The target was a DUF3081 domain-containing protein from Alteromonadales, and the binder was a nanobody. The binding site brought together one face of a helical segment and neighbouring strands and loops.

Target sequence: MQRLFWSEHVMKNELDVKQGLTVFNQVLSKGELQEGKYQWQGLTAWHDIDGYTCYLQHNQVLVTLMFHGKYATDYPNDDAWHQFMKKIKLVAQETSV

Starting nanobody: QVQLVESGGGLVQPGGSLRLSCAASGFNIIFYIMYWVRQAPGKGPEWLSHMQWDPNLKKYTDSVKGRFTISRDNAKNTLYLQMNSLKPDDTAVYYCVAESWLEEGEYYWGQGTQVTVSS

In silico complex, binder last:
């Protein structure tokens, strides 16, 4: 019988897709284009040809932002996810100033 | 109150220019796909142009490419359509439409503004 640890589910923050899209735009605006992807401050961003799917990557964390506010995540562990979320919040704060 | 209000329509001679505006209130257009749609008498709606959440991602239908330019001013929360080299076939009611990128099923339509191209 498999048991889920309570703390793992309680501490996981949901992605604010609006904030994610804001940071994505900053990477595209300020970043350097390299092999079809923009890179800025340790973030890598790219999108499909029409702008309905946007990809945002930090280290081993990949977030796919999809039309109508859906998203998918691929990350190796909760620590990587936590660091990604801190990075996104930091970058969003810097752009608002 | 969410609103889209078009303006700038009117009567113009063939070859003339008009600039349509669409002022949005109650929401921030930077999180929406913005569209210009027109409906001519006796015809179905024609989706002319759109601008993604990223204003650099724009598309136009073939009938207006090179003549019409979609743009926006985020500080004014306003979408524009610059229409040049107008033809009688451009006569229609022009609508601004906002489709949420973030929430499925969230759409807003303006009331429309009449454009008439005639001698």
């Amino acid at each position: 019988m498999q048991r889920l640890f309570w703390s793992e589910h309680v501490m996981k923050n949901e992605l604010d897709v609006k904030q994610g899209l804001t940071v994505f735009n900053q990477v595209l605006s300020k970043g350097e284009l390299q092999e079809g992807k923009y890179q800025w401050q340790g973030l890598t961003a790219w999108h499909d040809i029409d702008g309905y799917t946007c990809y945002l990557q930090h280290n081993q964390v990949l977030v796919t932002l999809m039309f109508h506010g859906k998203y998918a995540t691929d990350y190796p562990n909760d620590d990587a996810w936590h660091q990604f979320m801190k990075k996104i919040k930091l970058v969003a704060q810097e752009t608002s100033v | 109150q969410v609103q889209l209000v078009e303006s700038g329509g009117g009567l113009v001679q063939p070859g003339g220019s008009l600039r349509l505006s669409c002022a949005a209130s109650g929401f921030n257009i930077i999180f929406y796909i913005m569209y210009w749609v027109r409906q001519a008498p006796g015809k179905g709606p024609e989706w002319l142009s759109h601008m993604q959440w990223d204003p650099n991602l724009k598309k136009y239908t073939d009938s207006v490419k090179g003549r019409f330019t979609i743009s926006r001013d985020n500080a004014k929360n306003t979408l524009y359509l610059q229409m040049n080299s107008l033809k009688p076939d451009d006569t229609a009611v022009y609508y601004c439409v906002a489709e949420s990128w973030l929430e499925e099923g969230e759409y807003y339509w303006g009331q429309g503004t009449q454009v008439t191209v005639s001698s």

On the target, the site comprised helical residues between Val17 and Ser29, a stretch from His47 to Cys54, and another from Leu65 to Gly69. Numbering here is sequential along each chain, not an antibody scheme. All structures and changes in binding came from computation, and none was measured.

## Round 1: Gln52→Met

We begin with Gln52→Met, in the binder's CDR2. The glutamine hydrogen-bonded to the backbone of target Asp50 and rested against Gly51. The mutation was predicted to leave binding about the same, so the starting design remained the parent, the best design so far.

Methionine lost the hydrogen bond but touched target Tyr52 as well as Gly51. The added packing may have offset the loss.

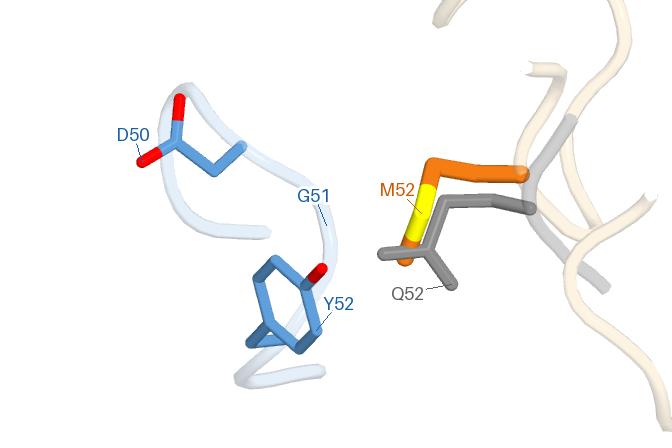
Gln52→Met is shown with target Asp50, Gly51 and Tyr52, with the old side chain gray, the new one orange and the target residues blue. Only one of the repeated predictions is pictured each time, with dashes for its possible hydrogen bonds; the discussion ignores those that don't recur across predictions.

## Round 2: Phe31→Lys and Trp101→Tyr

The binder was altered by Phe31→Lys in CDR1 and Trp101→Tyr in CDR3. Phe31 lay against target Lys18 and Leu21. Trp101 nestled among target Leu21, Tyr52, Cys54, Leu65, Met66 and Phe67, hydrogen-bonded to the Gly51 backbone, and paired its own backbone with those of His68 and Gly69. The predicted grip loosened greatly, and both mutations were dropped.

The variant could not be placed reliably on the target. Shrinking one aromatic side chain and swapping another for a charge probably disrupted hydrophobic packing, though their effects could not be separated.

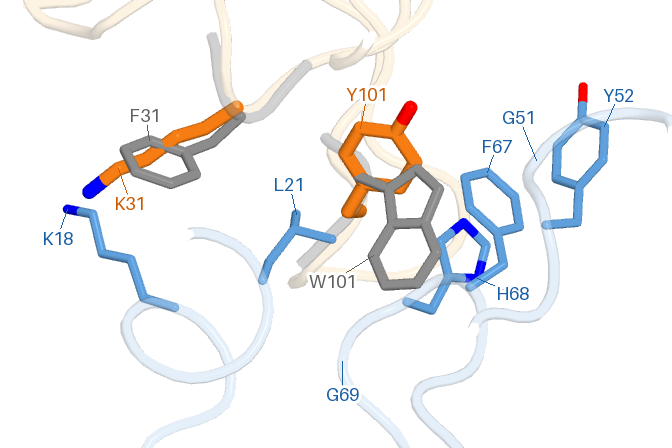
Trp101→Tyr and Phe31→Lys are overlaid on the earlier design's pose, with target Lys18, Leu21, Gly51, Tyr52, Phe67, His68 and Gly69.

## Round 3: Ile30→Thr

Binder Ile30, in CDR1, had no lasting contact with the target. After Ile30→Thr, predicted affinity roughly held, and the parent was retained.

Threonine found no steady partner either, although binder Leu102 gained contact with target Leu21. A position so little engaged could plausibly accept either side chain.

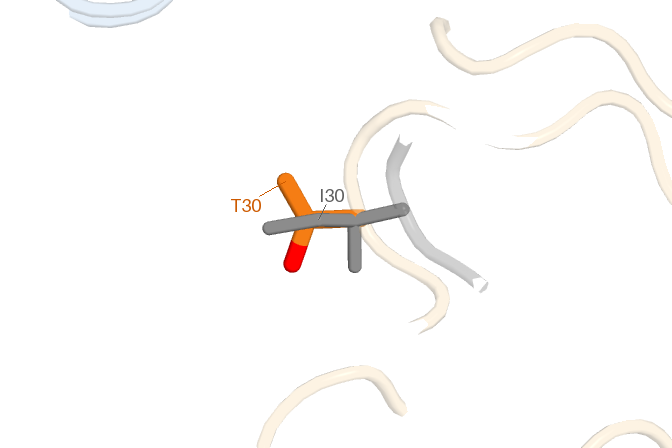
Ile30→Thr is shown, with no target residue near enough to draw.

## Round 4: Pro55→Val

Binder Pro55, in CDR2, also lacked steady contact with the target. Versus the parent, Pro55→Val was predicted to bind better, and it was carried forward.

Valine made no stable contact itself. Binder Leu102 gained contact with target Leu21, but that had also happened in round 3 without benefit. The contacts did not explain the result; removing proline's backbone constraint may have let the loop settle differently.

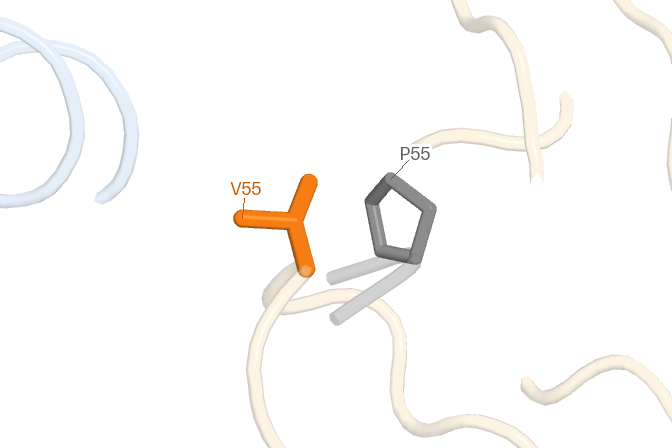
Pro55→Val is shown, with no target residue within drawing range.

## Round 5: Leu102→Glu

The next entry was Leu102→Glu, in CDR3, where the leucine leaned on target Lys18 and Leu21. Relative to the parent, predicted binding deteriorated sharply, and the mutation was discarded.

No dependable bound pose emerged. Although glutamate could in principle pair with target Lys18, the cost of stripping water from its charge beside nonpolar Leu21 probably dominated.

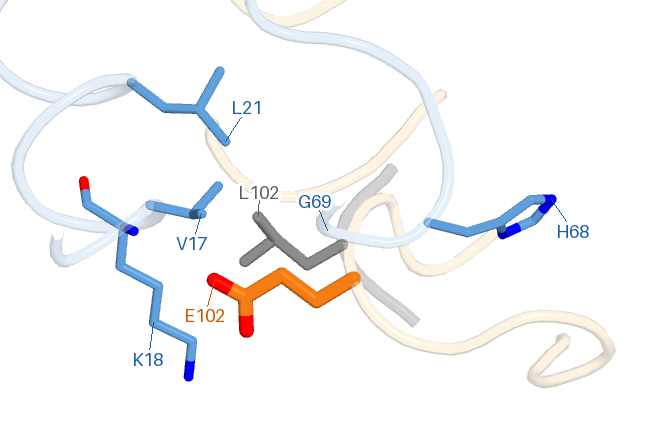
Leu102→Glu is shown with target Val17, Lys18, Leu21, His68 and Gly69.

## Round 6: Ile30→Thr and Asp54→Leu

Binder Ile30 now grazed target Asn25, while Asp54, in CDR2, touched target Leu28 and hydrogen-bonded to His47. When Ile30→Thr and Asp54→Leu were applied, binding was expected to strengthen, and the pair entered the parent.

Thr30 still only grazed Asn25, whereas Leu54 packed against target Phe24 and His47. Binder Trp53 gained contact with target Asn25, and binder Trp101 lost target Cys54. Since Ile30→Thr had been neutral on an earlier parent, leucine was the likelier contributor, perhaps suiting those aromatic rings better than a carboxylate did.

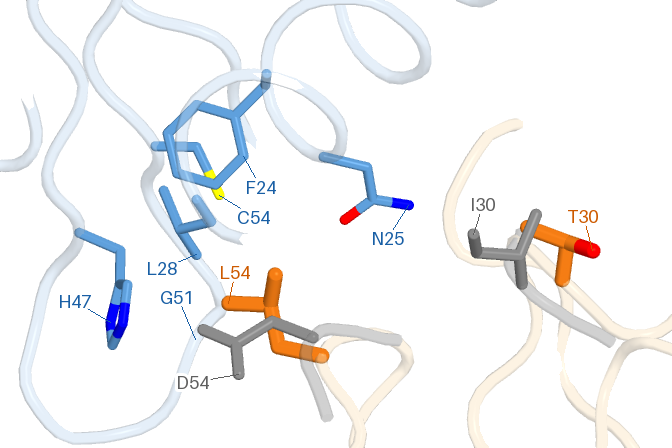
Asp54→Leu and Ile30→Thr are shown with target Phe24, Asn25, Leu28, His47, Gly51 and Cys54.

## Round 7: Ile29→Ala

Consider Ile29→Ala, at a CDR1 position with no consistent target contact. It was predicted to help binding, and the variant became the parent.

Alanine made no steady contact either, but the interface shifted. Binder Leu54 gained packing with target Leu21 and a backbone hydrogen bond to Asn25, and binder Trp101 regained target Cys54. Binder Trp53 lost its packing with target Leu21, Phe24 and Asn25. The smaller side chain may have acted indirectly, letting neighbouring loops reseat.

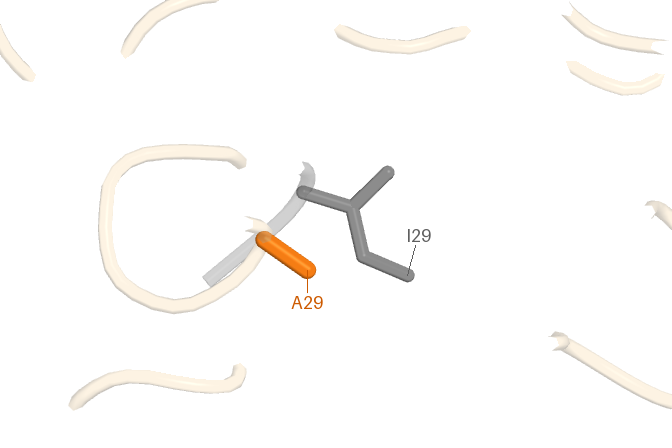
Ile29→Ala is shown, with no target residue close enough to appear.

## Round 8: Glu103→Ser

The binder was altered by Glu103→Ser, in CDR3, where the glutamate only brushed target His68. Its modelled grip stayed much as it was, and the parent stood.

Serine brushed His68 just as lightly, suggesting that neither length nor charge mattered much here.

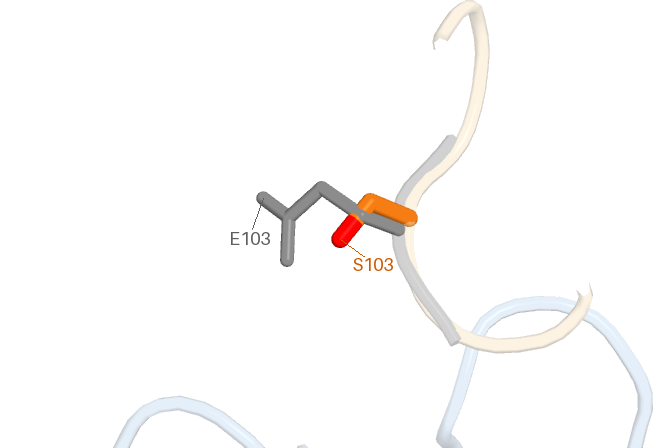
Glu103→Ser is shown, with no target residue near enough to draw.

## Round 9: Leu102→Tyr

Binder Leu102 touched target Lys18 and Leu21 and shared a backbone-to-backbone hydrogen bond with Gly69. As a result of Leu102→Tyr, predicted affinity decreased, so leucine stayed.

Tyrosine kept the Gly69 bond and the Lys18 packing, and added a hydrogen bond to Lys18, but it lost Leu21. The new polar contact apparently did not make up for the fit of an aliphatic side chain against the helix.

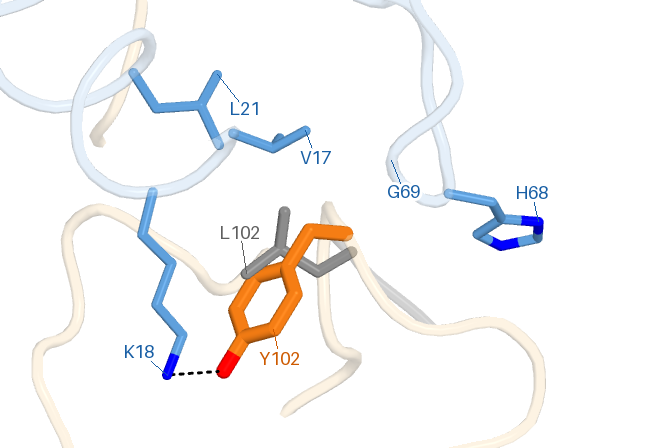
Leu102→Tyr is shown with target Val17, Lys18, Leu21, His68 and Gly69.

## Round 10: Ile33→Met

Binder Ile33, in CDR1, sat against the rings of target Tyr52 and Phe67. Versus the parent, Ile33→Met was predicted to bind far worse, and it was rejected.

Methionine touched the same rings, but contacts changed elsewhere. Binder Tyr35 gained a hydrogen bond to target Tyr52, and binder His50 replaced Gln52 in bonding to the target's Asp50 backbone. Binder Leu54 lost target Phe24 and traded its backbone hydrogen bond to Asn25 for packing. The longer, unbranched side chain may have nudged the binder out of its seat.

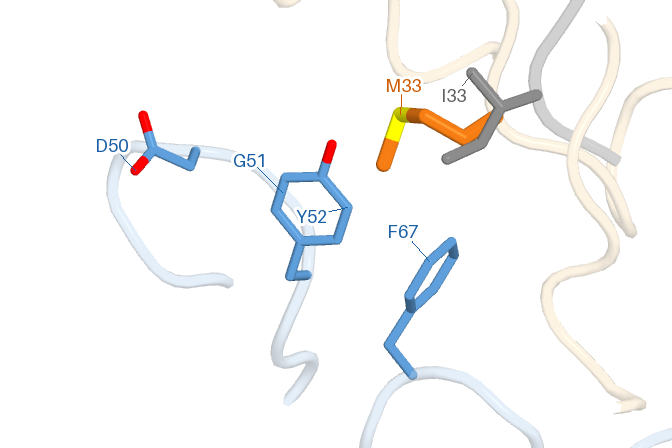
Ile33→Met is shown with target Asp50, Gly51, Tyr52 and Phe67.

## Round 11: Leu57→Pro

This entry was Leu57→Pro, in CDR2, where the leucine rested on target His47 and Asp50. Relative to the parent, computed binding deteriorated greatly, and leucine was kept.

Proline held no steady contact, and the backbone hydrogen bonds from binder Leu54 to target Asn25 and binder Leu102 to target Gly69 disappeared. Its ring probably distorted the backbone as well as removing local packing.

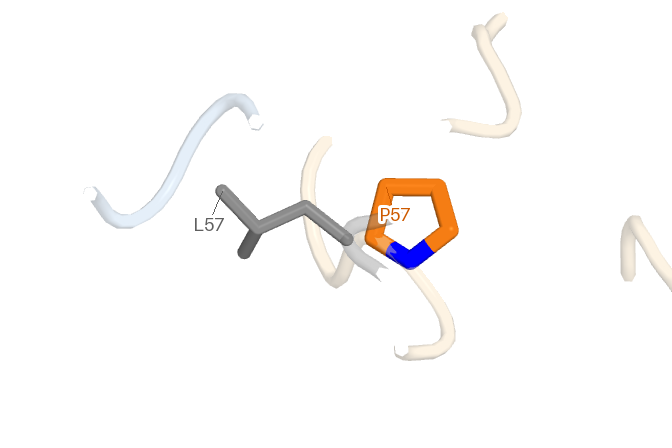
Leu57→Pro is shown with the old binder overlaid on the new pose, and no target residue near enough to draw.

## Round 12: Glu99→Asp

Binder Glu99, in CDR3, made only glancing contact with target Phe67 and His68. When Glu99→Asp was applied, binding was expected to weaken, and the parent was unchanged.

Aspartate kept the charge and both faint contacts, so these offered no explanation. The glutamate's extra reach may have helped support the loop.

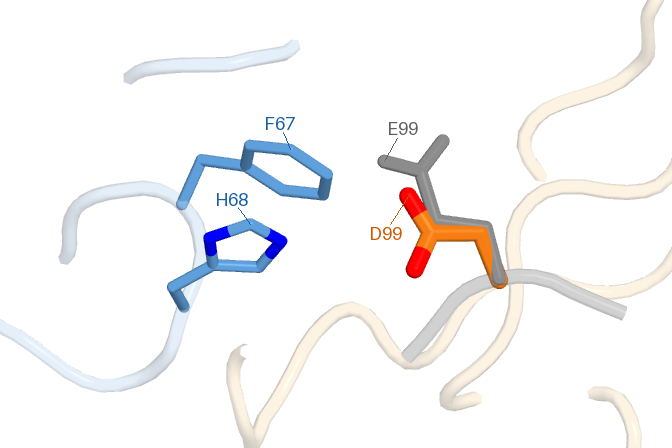
Glu99→Asp is shown with target Phe67 and His68.

## Round 13: Lys59→His

We turn to Lys59→His, in CDR2, where the lysine formed a salt bridge with target Asp50. The mutation made little difference to predicted binding and was not adopted.

Histidine had no lasting target contact. The bridge apparently contributed little, as is common when water competes for both charges.

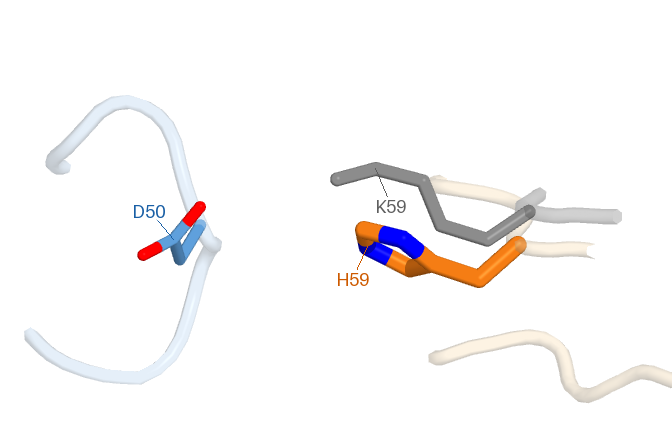
Lys59→His is shown with target Asp50.

## Round 14: Leu57→Met and Leu102→Met

The binder was altered by Leu57→Met and Leu102→Met. Leu57 touched target His47 and Asp50, while Leu102 touched target Lys18 and Leu21 and bonded to the Gly69 backbone. The predicted grip remained about the same, and both leucines stayed in the parent.

Met57 retained only Asp50. Met102 lay against target Val17, Lys18 and Gly69, without the backbone bond. Flexible, nonpolar methionine seemed a fair substitute, though opposing effects at the two positions could have cancelled.

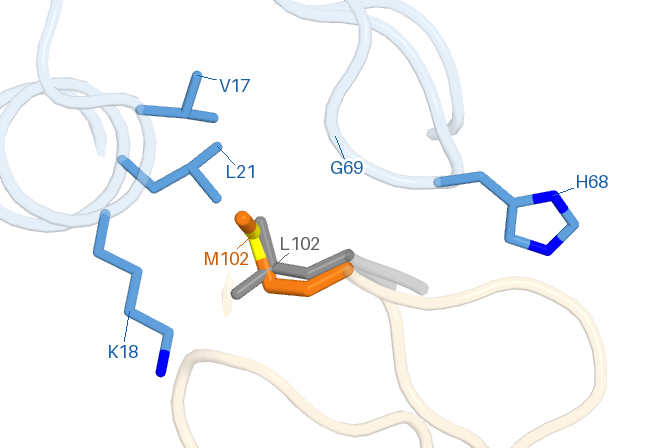
Leu102→Met is shown with target Val17, Lys18, Leu21, His68 and Gly69.

## Round 15: Glu99→Ala

Binder Glu99 still just skimmed target Phe67 and His68. As a result of Glu99→Ala, computed affinity decreased, and the mutation was set aside.

Alanine lost even those contacts. Since aspartate had kept them and also fared worse, a structural role for the full-length glutamate seemed the likelier explanation.

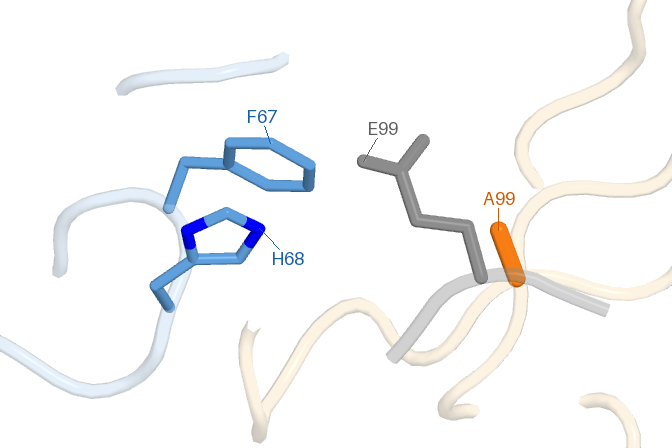
Glu99→Ala is shown with target Phe67 and His68.

## Round 16: Gln52→Met and Trp53→Leu

In CDR2, Gln52 bonded to the target's Asp50 backbone and touched Gly51, while Trp53 by now scarcely reached target Asn25. When Gln52→Met and Trp53→Leu were applied, binding was expected to strengthen, and both were kept.

Met52 again packed against target Gly51 and Tyr52, and Leu53 made a backbone hydrogen bond to Asn25. Binder Val55 lost a contact with target Leu28. Gln52→Met had been neutral alone, so replacing the bulky, underused tryptophan probably mattered more. The parent had changed since round 1, however, and a joint effect remained possible.

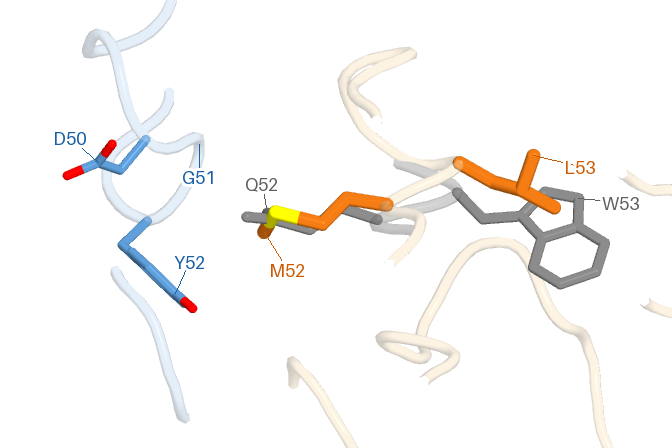
Gln52→Met and Trp53→Leu are shown with target Asp50, Gly51 and Tyr52.

## The resulting design and its lessons

The best design came from round 16 and carried Ile29→Ala, Ile30→Thr, Gln52→Met, Trp53→Leu, Asp54→Leu and Pro55→Val. It was predicted to bind far better than the start, with a confidently modelled interface.

Final sequence: QVQLVESGGGLVQPGGSLRLSCAASGFNATFYIMYWVRQAPGKGPEWLSHMMLLVNLKKYTDSVKGRFTISRDNAKNTLYLQMNSLKPDDTAVYYCVAESWLEEGEYYWGQGTQVTVSS

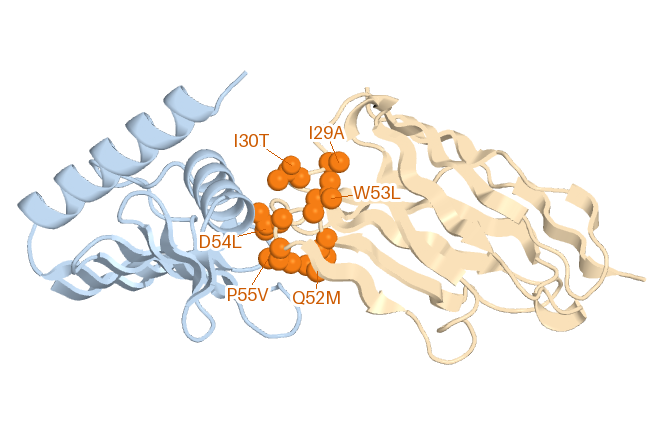
The whole final complex is shown with the target pale blue, the binder pale orange and the side chains that differ from the start as orange spheres.

The predictions favored a largely hydrophobic interface secured by backbone hydrogen bonds. In CDR3, they favored keeping Trp101 among target Leu21, Tyr52, Cys54 and Leu65 to Phe67, with leucine or perhaps methionine at binder position 102 against the helix. In CDR1, Phe31 also met the helix, though it was tested only together with Trp101. Branched Ile33 suited target Tyr52 and Phe67, and a small residue was preferred at binder position 29.

In CDR2, the predictions favored moderately sized nonpolar side chains. Met52, Leu54, Val55 and Leu57 together covered target Leu21, Phe24, His47 and Asp50 to Tyr52, while binder Leu53 and Leu54 made backbone hydrogen bonds to target Asn25. The charges at binder positions 59 and 103 appeared dispensable.

The changes to avoid in the binder, by these predictions, were glutamate or tyrosine at 102, methionine at 33, proline at 57, shortening Glu99, and combining lysine at 31 with tyrosine at 101.